# Reading a nanobody interface with a DUF1659 protein

A leucine toward the end of a helix anchors this site on the DUF1659 domain-containing protein from Eubacterium, meeting both the framework and the loops of a nanobody (VHH). Every structure and binding outcome here is a computer prediction rather than a measurement.

Target sequence: MAYERVKLKNQLQLILNYGEFEGKIKKKTKSYPDLGLDEAIVTPEAVVLTGKAIGKLITPIVTDSNNIMTYQNIERA

Starting nanobody: EVQLVESGGGLVQPGGSLTLSCAASGSSSIPFVNAWYRQAPGKKRELVAGILSWGAAFYMDSVKGRFTISRDNAKNSVYLQMNSLRAEDTAVYYCAALLSIDSDGLYWGQGTLVTVSS

In silico complex, binder last:
């Protein structure tokens, strides 16, 4: 009997700063599913550079770039 | 020098579908990001969807589940499948490319008009 941890999904999570509105900083978290499961491709550098690239594509400022990997644990015969 | 040419825009009824195409020429490399933007009358140009060089896609909230971005590397083309169209999707749609993270800016297509009207 063998047990294995298998990657299920990898989400990109960005923290966005929309600037000051009525004296408060407006921030939102934006998640994008299906970033990719192959960590040889989706490296820490790739995650950060993706956040920077999206920051060039949108108006709010990207302050943090995170990824959230979800694993399934399975029993193999 | 990269050139982008959009096609597939037109008039469609609410609830209908369109496929936009963006053919790239003058480049042999896959851009770091291909994207679709739109600009409705009197509105700022806004990002609709993007696709990373390894195939991961991302969408603005209002189109998620209705629009699908894809890329065919053999044809050097990017597509936007738009389903369940609404009047608020009416805009000029622009194809864009960021060749690398170090690029000074985006390459832009000329735009294609999508009108969603009864």
């Amino acid at each position: 009997m063998a047990y294995e941890r298998v990657k299920l999904k990898n989400q990109l999570q960005l923290i966005l700063n929309y600037g000051e509105f009525e004296g408060k900083i407006k921030k939102k978290t934006k998640s994008y599913p299906d970033l990719g499961l192959d960590e040889a491709i989706v490296t820490p550098e790739a995650v950060v550079l993706t956040g920077k690239a999206i920051g060039k594509l949108i108006t709010p400022i990207v302050t943090d770039s995170n990824n959230i990997m979800t694993y399934q644990n399975i029993e193999r015969a | 020098e990269v050139q982008l040419v959009e096609s597939g825009g037109g008039l469609v009824q609410p609830g209908g579908s369109l496929t936009l195409s963006c053919a790239a020429s003058g480049s042999s490399s896959i851009p770091f990001v291909n994207a679709w933007y739109r600009q409705a009358p009197g509105k700022k140009r806004e990002l609709v969807a993007g696709i990373l060089s390894w195939g991961a896609a991302f969408y603005m909230d209002s189109v998620k589940g209705r629009f699908t971005i894809s890329r065919d590397n053999a044809k050097n083309s990017v597509y936007l499948q738009m389903n369940s169209l609404r009047a608020e999707d009416t805009a000029v749609y622009y194809c864009a490319a960021l060749l690398s993270i170090d690029s000074d800016g985006l390459y832009w297509g000329q735009g294609t008009l999508v009108t969603v009207s009864s």

Numbering runs sequentially along each chain rather than by an antibody scheme. Target residues are marked as such, like that leucine, target L57; all others belong to the binder. Each step edits the reference, the best design so far, and is judged against it.

## Loop contacts along the helix

Step 1. Is there any binding penalty from A56→L/F58→L/I101→L?

Prediction: None, and no bonus either, so the reference stays. In CDR2, L56 keeps target L35 and reaches target T50, while L58 holds target Y32 and I54 but loses target L57. In CDR3, L101 gives up target L49. Nearby, W54 trades its contacts with target L35 and I41 for target T50, which F32 releases. The gains and losses may cancel.

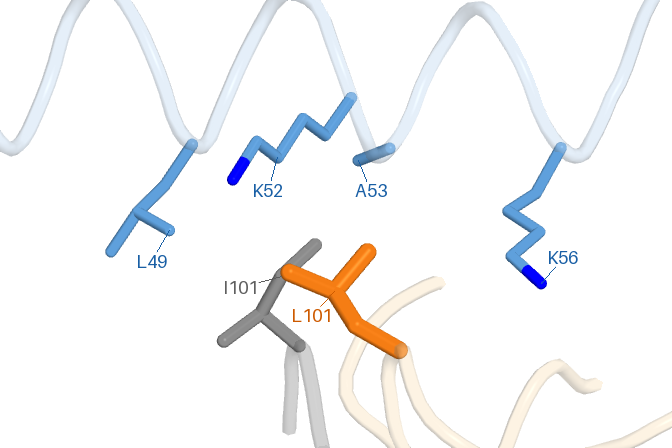
I101→L beside target L49, K52, A53 and K56, with the old side chain gray, the new one orange and target residues blue. Dashes in these pictures mark polar contacts in a single prediction; some don't hold up in repeat predictions, and the text doesn't count them.

Step 2. Is the L106→I variant worth synthesizing for tighter binding?

Prediction: Yes, it likely binds better, and it becomes the reference. L106 in CDR3 rests against target L57, whereas isoleucine, which branches closer to the backbone, makes no lasting target contact. The contacts do not explain the gain.

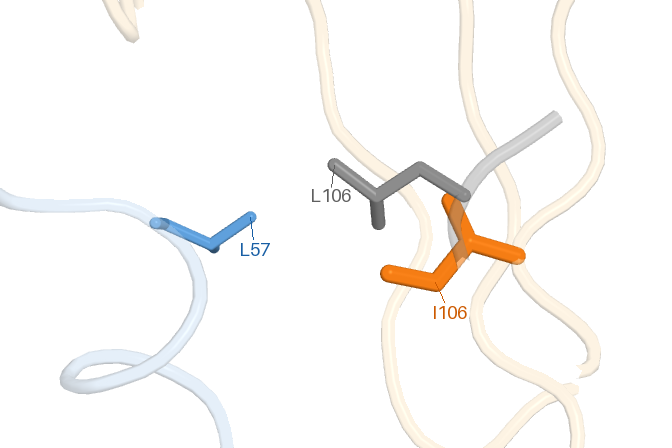
L106→I beside target L57.

Step 3. What does A56→I do to the strength of the complex?

Prediction: It weakens it. The small A56 sits against target L35, and with isoleucine the binder cannot be placed reliably. A branched side chain may be hard to accommodate among these CDR2 neighbors.

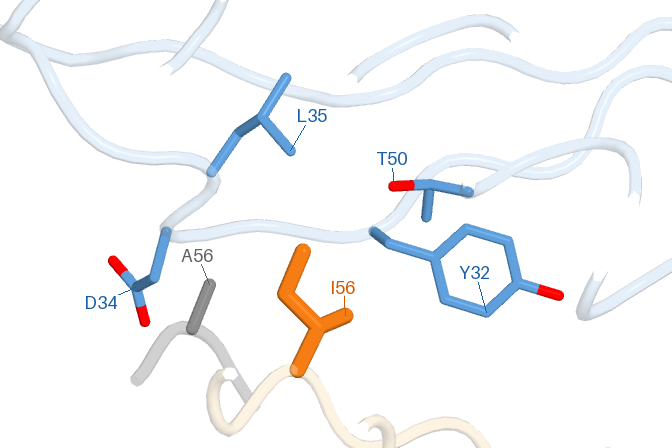
A56→I among target Y32, D34, L35 and T50.

## CDR2 and the target loops

Step 4. Does W54→F/S103→D/G105→E carry a binding penalty?

Prediction: Yes, and the binding mode becomes uncertain. In the reference, W54 hydrogen-bonds to the backbone of target L35 and lies against target I41 and A46. In CDR3, S103 only grazes target K56, and G105 has no stable partner. Phenylalanine lacks tryptophan's hydrogen-bond donor, but the added negative charges could also matter.

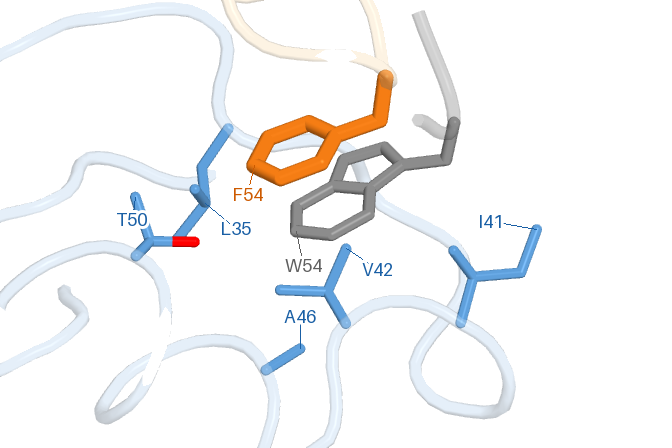
W54→F among target L35, I41, V42, A46 and T50.

Step 5. Would L52→D/W54→V/F58→M be worth making for a tighter complex?

Prediction: No, it probably binds far worse, and no dependable structure emerges. The edits replace L52 on target T50, W54 by target L35, and F58 on target Y32 and I54. Removing both aromatic side chains plausibly strips away too much packing surface, though no single edit can be blamed.

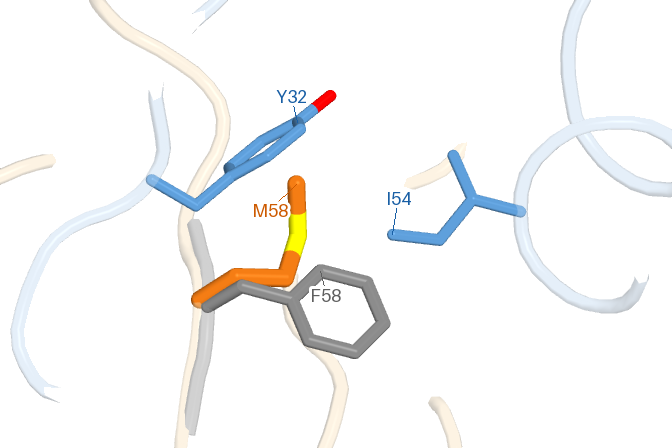
F58→M near target Y32 and I54, with the variant laid onto the earlier design's pose.

Step 6. How does W54→F alone affect the strength of the complex?

Prediction: It weakens it, leaving the binder's placement unresolved. This edit is thus harmful to the present reference even without the charges of step 4. The smaller ring cannot hydrogen-bond to target L35 and may fill the space by target I41 and A46 less well.

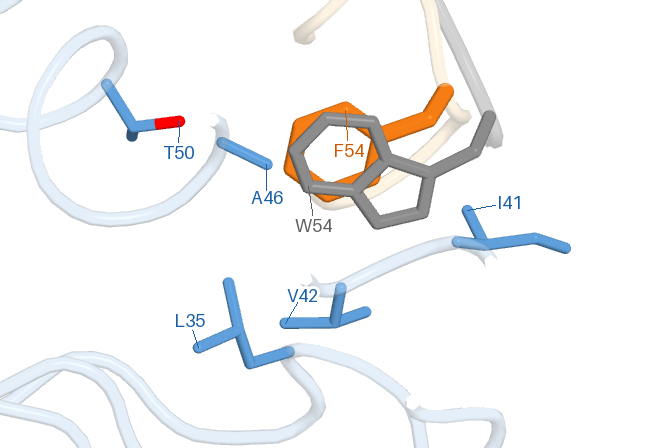
W54→F beside target L35, I41, V42, A46 and T50.

## CDR1 and CDR3 on the helix face

Step 7. Is there a binding cost to F32→W/Y59→F/L98→F?

Prediction: Yes, a large one, with no trustworthy pose. F32 in CDR1 covers target L49, T50 and A53, L98 in CDR3 also meets target A53, and Y59 in CDR2 brushes target Y32. Larger side chains converging on that alanine may crowd the helix face, although the loss of the Y59 hydroxyl is not tested separately.

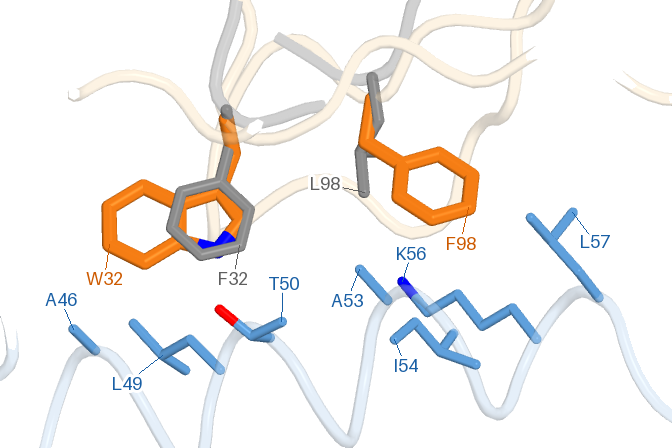
F32→W/L98→F by the target helix, including L49, T50, A53 and K56.

Step 8. If the goal is tighter binding, does S103→D merit synthesis?

Prediction: Probably not; binding looks unchanged, and the reference keeps serine. S103 only skims target K56, while D103 forms a backbone hydrogen bond to it. No salt bridge appears, which may be why the extra charge brings little.

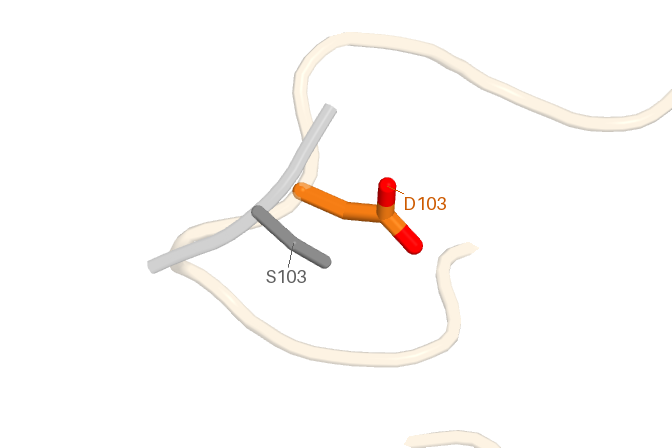
S103→D, with no target residue close enough to be drawn.

## CDR2 between target L35 and T50

Step 9. What does W54→M do to binding strength?

Prediction: It weakens it greatly, and the new contacts cannot be assigned. Methionine is hydrophobic but flexible. It offers neither a flat ring for target I41 and A46 nor a donor for the backbone of target L35. The milder loss with phenylalanine suggests that an aromatic ring matters here.

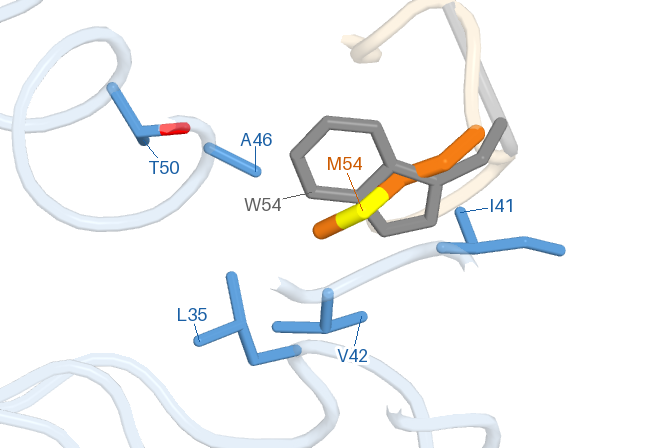
W54→M near target L35, I41 and A46, with the variant laid onto the earlier design's pose.

Step 10. Any binding penalty from L52→T/W54→L/L98→F?

Prediction: Yes, a heavy one, without a convincing bound arrangement. Threonine shortens the side chain facing target T50, leucine removes the ring by target I41 and A46, and phenylalanine adds bulk by target A53. The loss fits a need for an aromatic residue at 54, but L98→F also features in the poor result of step 7.

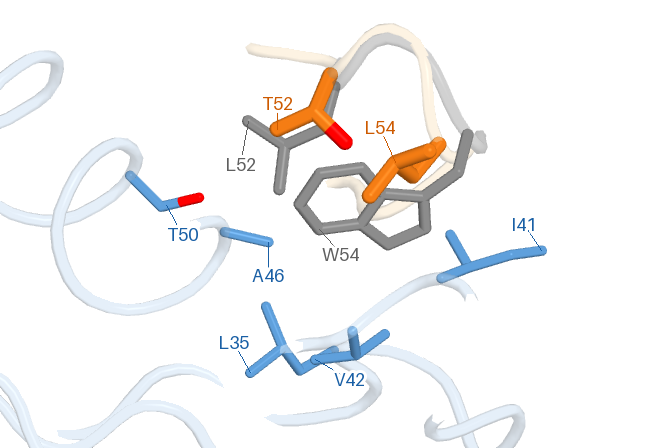
L52→T/W54→L near target L35, I41, A46 and T50, with the variant laid onto the earlier design's pose.

Step 11. Is L52→D/W54→F/A56→I worth synthesizing to gain affinity?

Prediction: Yes, it likely binds far better, and all three edits enter the reference. D52 replaces nonpolar contact with a hydrogen bond to target T50, whose hydroxyl suits a carboxylate. F54 leaves target L35 and I41 to lie on target A46 and L49, while I56 maintains contact with target L35. F58 gains target T50 and L57. Meanwhile, F32 loses target T50, L98 loses target A53 and I101 loses target L49.

W54→F and A56→I are each unfavorable alone, so their effects depend on their neighbors. Perhaps the smaller ring leaves room for isoleucine while aspartate holds the loop against the helix.

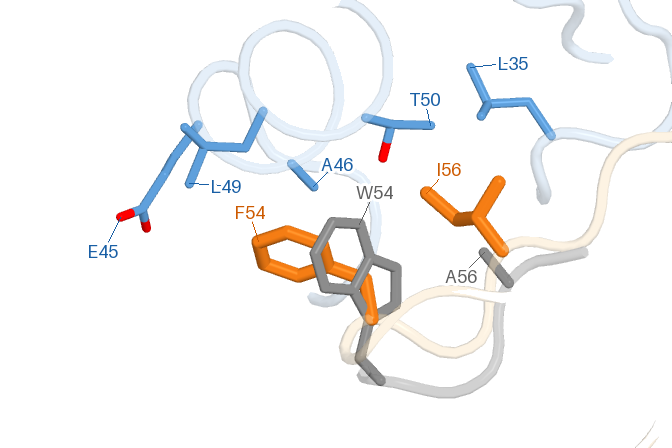
W54→F/A56→I by target L35, A46, L49 and T50, with the old binder laid onto the new pose.

Step 12. What happens to the strength of the complex with I56→L?

Prediction: It drops, so isoleucine stays. Leucine preserves the contact with target L35 and adds target T50, so lost contacts are not the explanation. The position of the side chain's branch may matter in this loop.

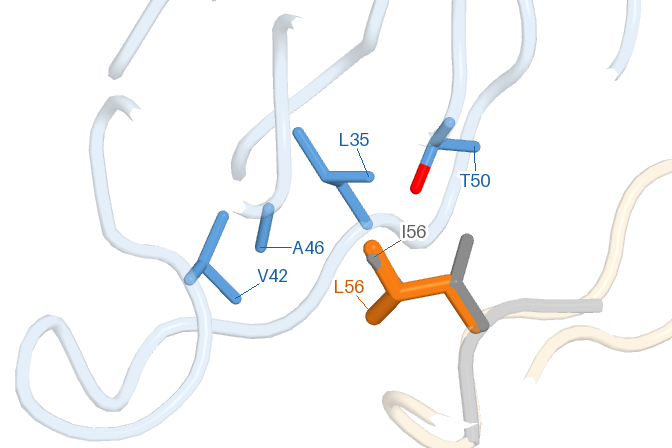
I56→L among target L35, V42, A46 and T50.

## Around target K56 and L57

Step 13. Does binding pay a price for F58→E/I101→W/S103→D?

Prediction: Yes, a steep one, and the pose is in doubt. F58 spans target Y32, T50, I54 and L57, a largely nonpolar patch that probably suits glutamate poorly. I101 fits against target K52 and A53, where tryptophan may be too large. Both I101 and S103 make backbone hydrogen bonds to target K56. Given step 8, S103→D seems the least likely culprit.

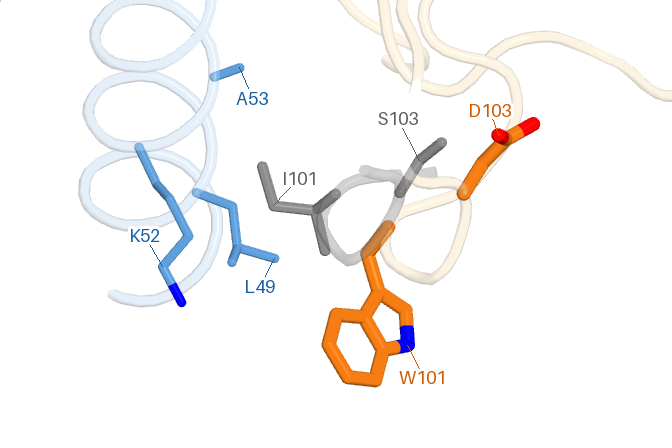
I101→W/S103→D near target L49, K52 and A53, with the variant laid onto the earlier design's pose.

Step 14. Is A57→T/S103→D/I106→L a variant to make for tighter binding?

Prediction: Yes, it likely binds better, and it becomes the reference. The restored L106 settles on target L57, where I106 only brushes target K56 and L57. D103 keeps the backbone hydrogen bond to target K56, and binder position 57 has no steady partner before or after. Firmer packing might help, but step 2 favors the opposite swap in another background, so the credit cannot be assigned.

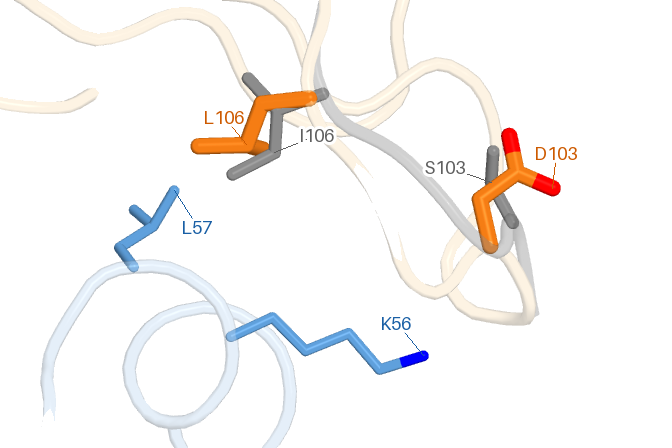
S103→D/I106→L beside target K56 and L57.

## The middle of the helix

Step 15. What does D52→L/F54→W/T57→A do to the complex's strength?

Prediction: It weakens it sharply. L52 touches target T50 but cannot hydrogen-bond through its side chain. W54 lies on target L49 and T50 instead of target A46 and L49, without regaining its earlier bond to target L35. A57, like T57, has no steady contact. F58 loses target T50, and V33 picks up target A53 and L57, suggesting that the binder sits differently.

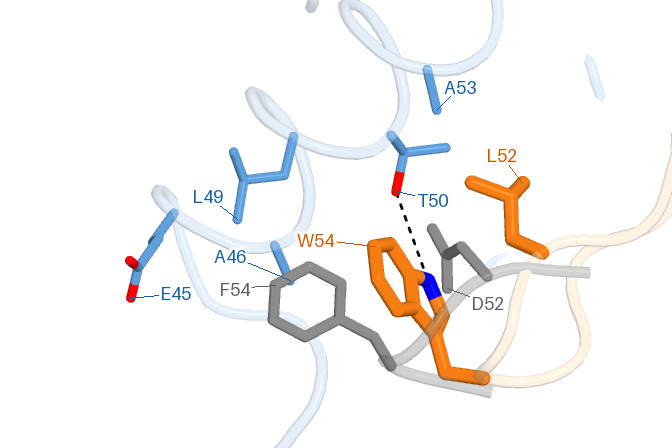
D52→L/F54→W among target E45, A46, L49, T50 and A53.

Step 16. Is a binding penalty attached to D52→F/Y59→K/L98→V?

Prediction: Yes, a severe one, with no reliable docking geometry. Phenylalanine puts a bulky ring where D52 bonds to target T50. Lysine adds charge where Y59 grazes target Y32, and valine shortens the side chain now resting on target K56. The lost hydrogen bond is a plausible cause, though any of the three may contribute.

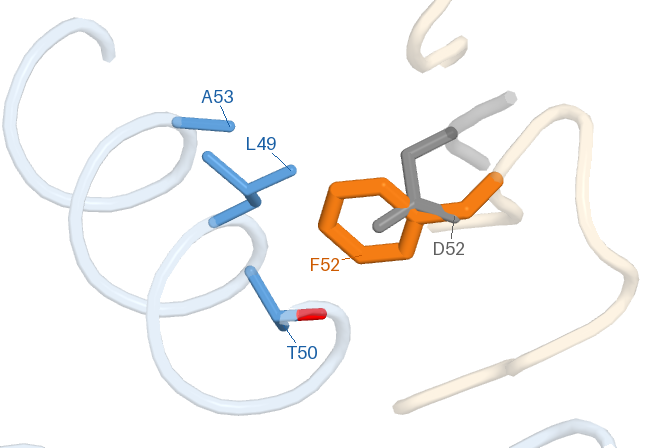
D52→F beside target L49, T50 and A53.

Step 17. Would synthesizing D52→A be worthwhile for higher affinity?

Prediction: No, it probably binds far worse. Alanine hardly reaches target T50 and loses the hydrogen bond. As in step 15, F58 leaves target T50 and V33 meets target A53 and L57; L98 also gains target A53. This lone edit shows that the reference depends on D52, probably because its bond helps position CDR2.

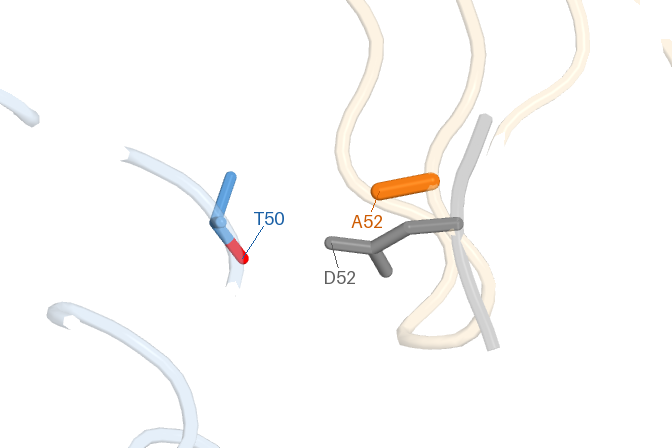
D52→A beside target T50.

## CDR3 beside target K56

Step 18. How does L98→D change the strength of the complex?

Prediction: It weakens it greatly, so leucine stays. L98 leans on target K56, and aspartate keeps that contact while adding a salt bridge. S100 gains a backbone hydrogen bond to the same lysine, and framework K64 loses its contact with target P33. The contacts alone hardly explain so large a loss; stripping water from a partly buried carboxylate may cost more than the ion pair returns.

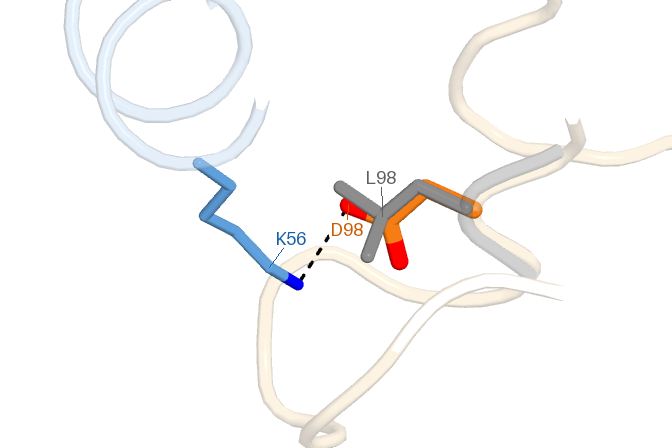
L98→D beside target K56.

## The whole interface

The best design overall comes from step 14 and carries L52→D/W54→F/A56→I/A57→T/S103→D. It is predicted to bind far better than the start, with moderate confidence in the modelled interface.

Final nanobody: EVQLVESGGGLVQPGGSLTLSCAASGSSSIPFVNAWYRQAPGKKRELVAGIDSFGITFYMDSVKGRFTISRDNAKNSVYLQMNSLRAEDTAVYYCAALLSIDDDGLYWGQGTLVTVSS

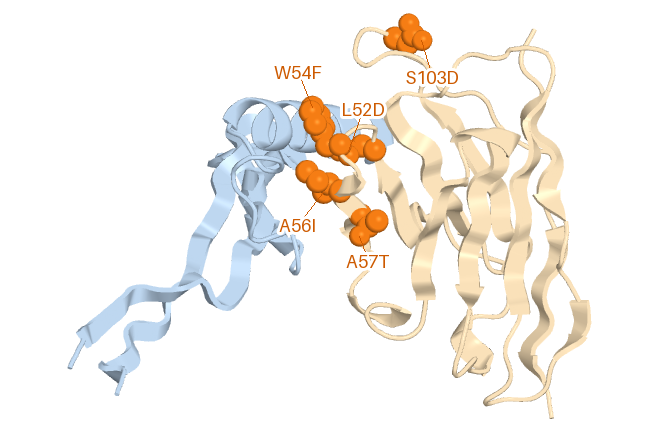
The final complex, with the target pale blue, the binder pale orange and side chains that differ from the start as orange spheres.

The predictions favor a mostly hydrophobic surface with a well-placed polar partner for target T50. In CDR2, that means aspartate at 52, phenylalanine at 54 against target A46 and L49, and isoleucine at 56 against target L35, taken as a set. Beside them, the F58 ring spans target Y32 and the helix.

The favored design also keeps F32 and I101 around target A53, L98 against target K56, and A35, Y37, L47 and L106 around target L57. Polar links complete the interface: Y37 bonds to the backbone of target L57, I101 and D103 make backbone hydrogen bonds to target K56, and framework D61 and K64 pair with target K30 and D34. Most of these positions are not tested individually.

The predictions argue against nonaromatic residues at 54, nonpolar replacements for D52, leucine in place of I56 and aspartate at 98. Less directly, they disfavor charge at 58 and bulkier side chains around target A53. An extra contact, even a salt bridge, does not by itself mean tighter predicted binding.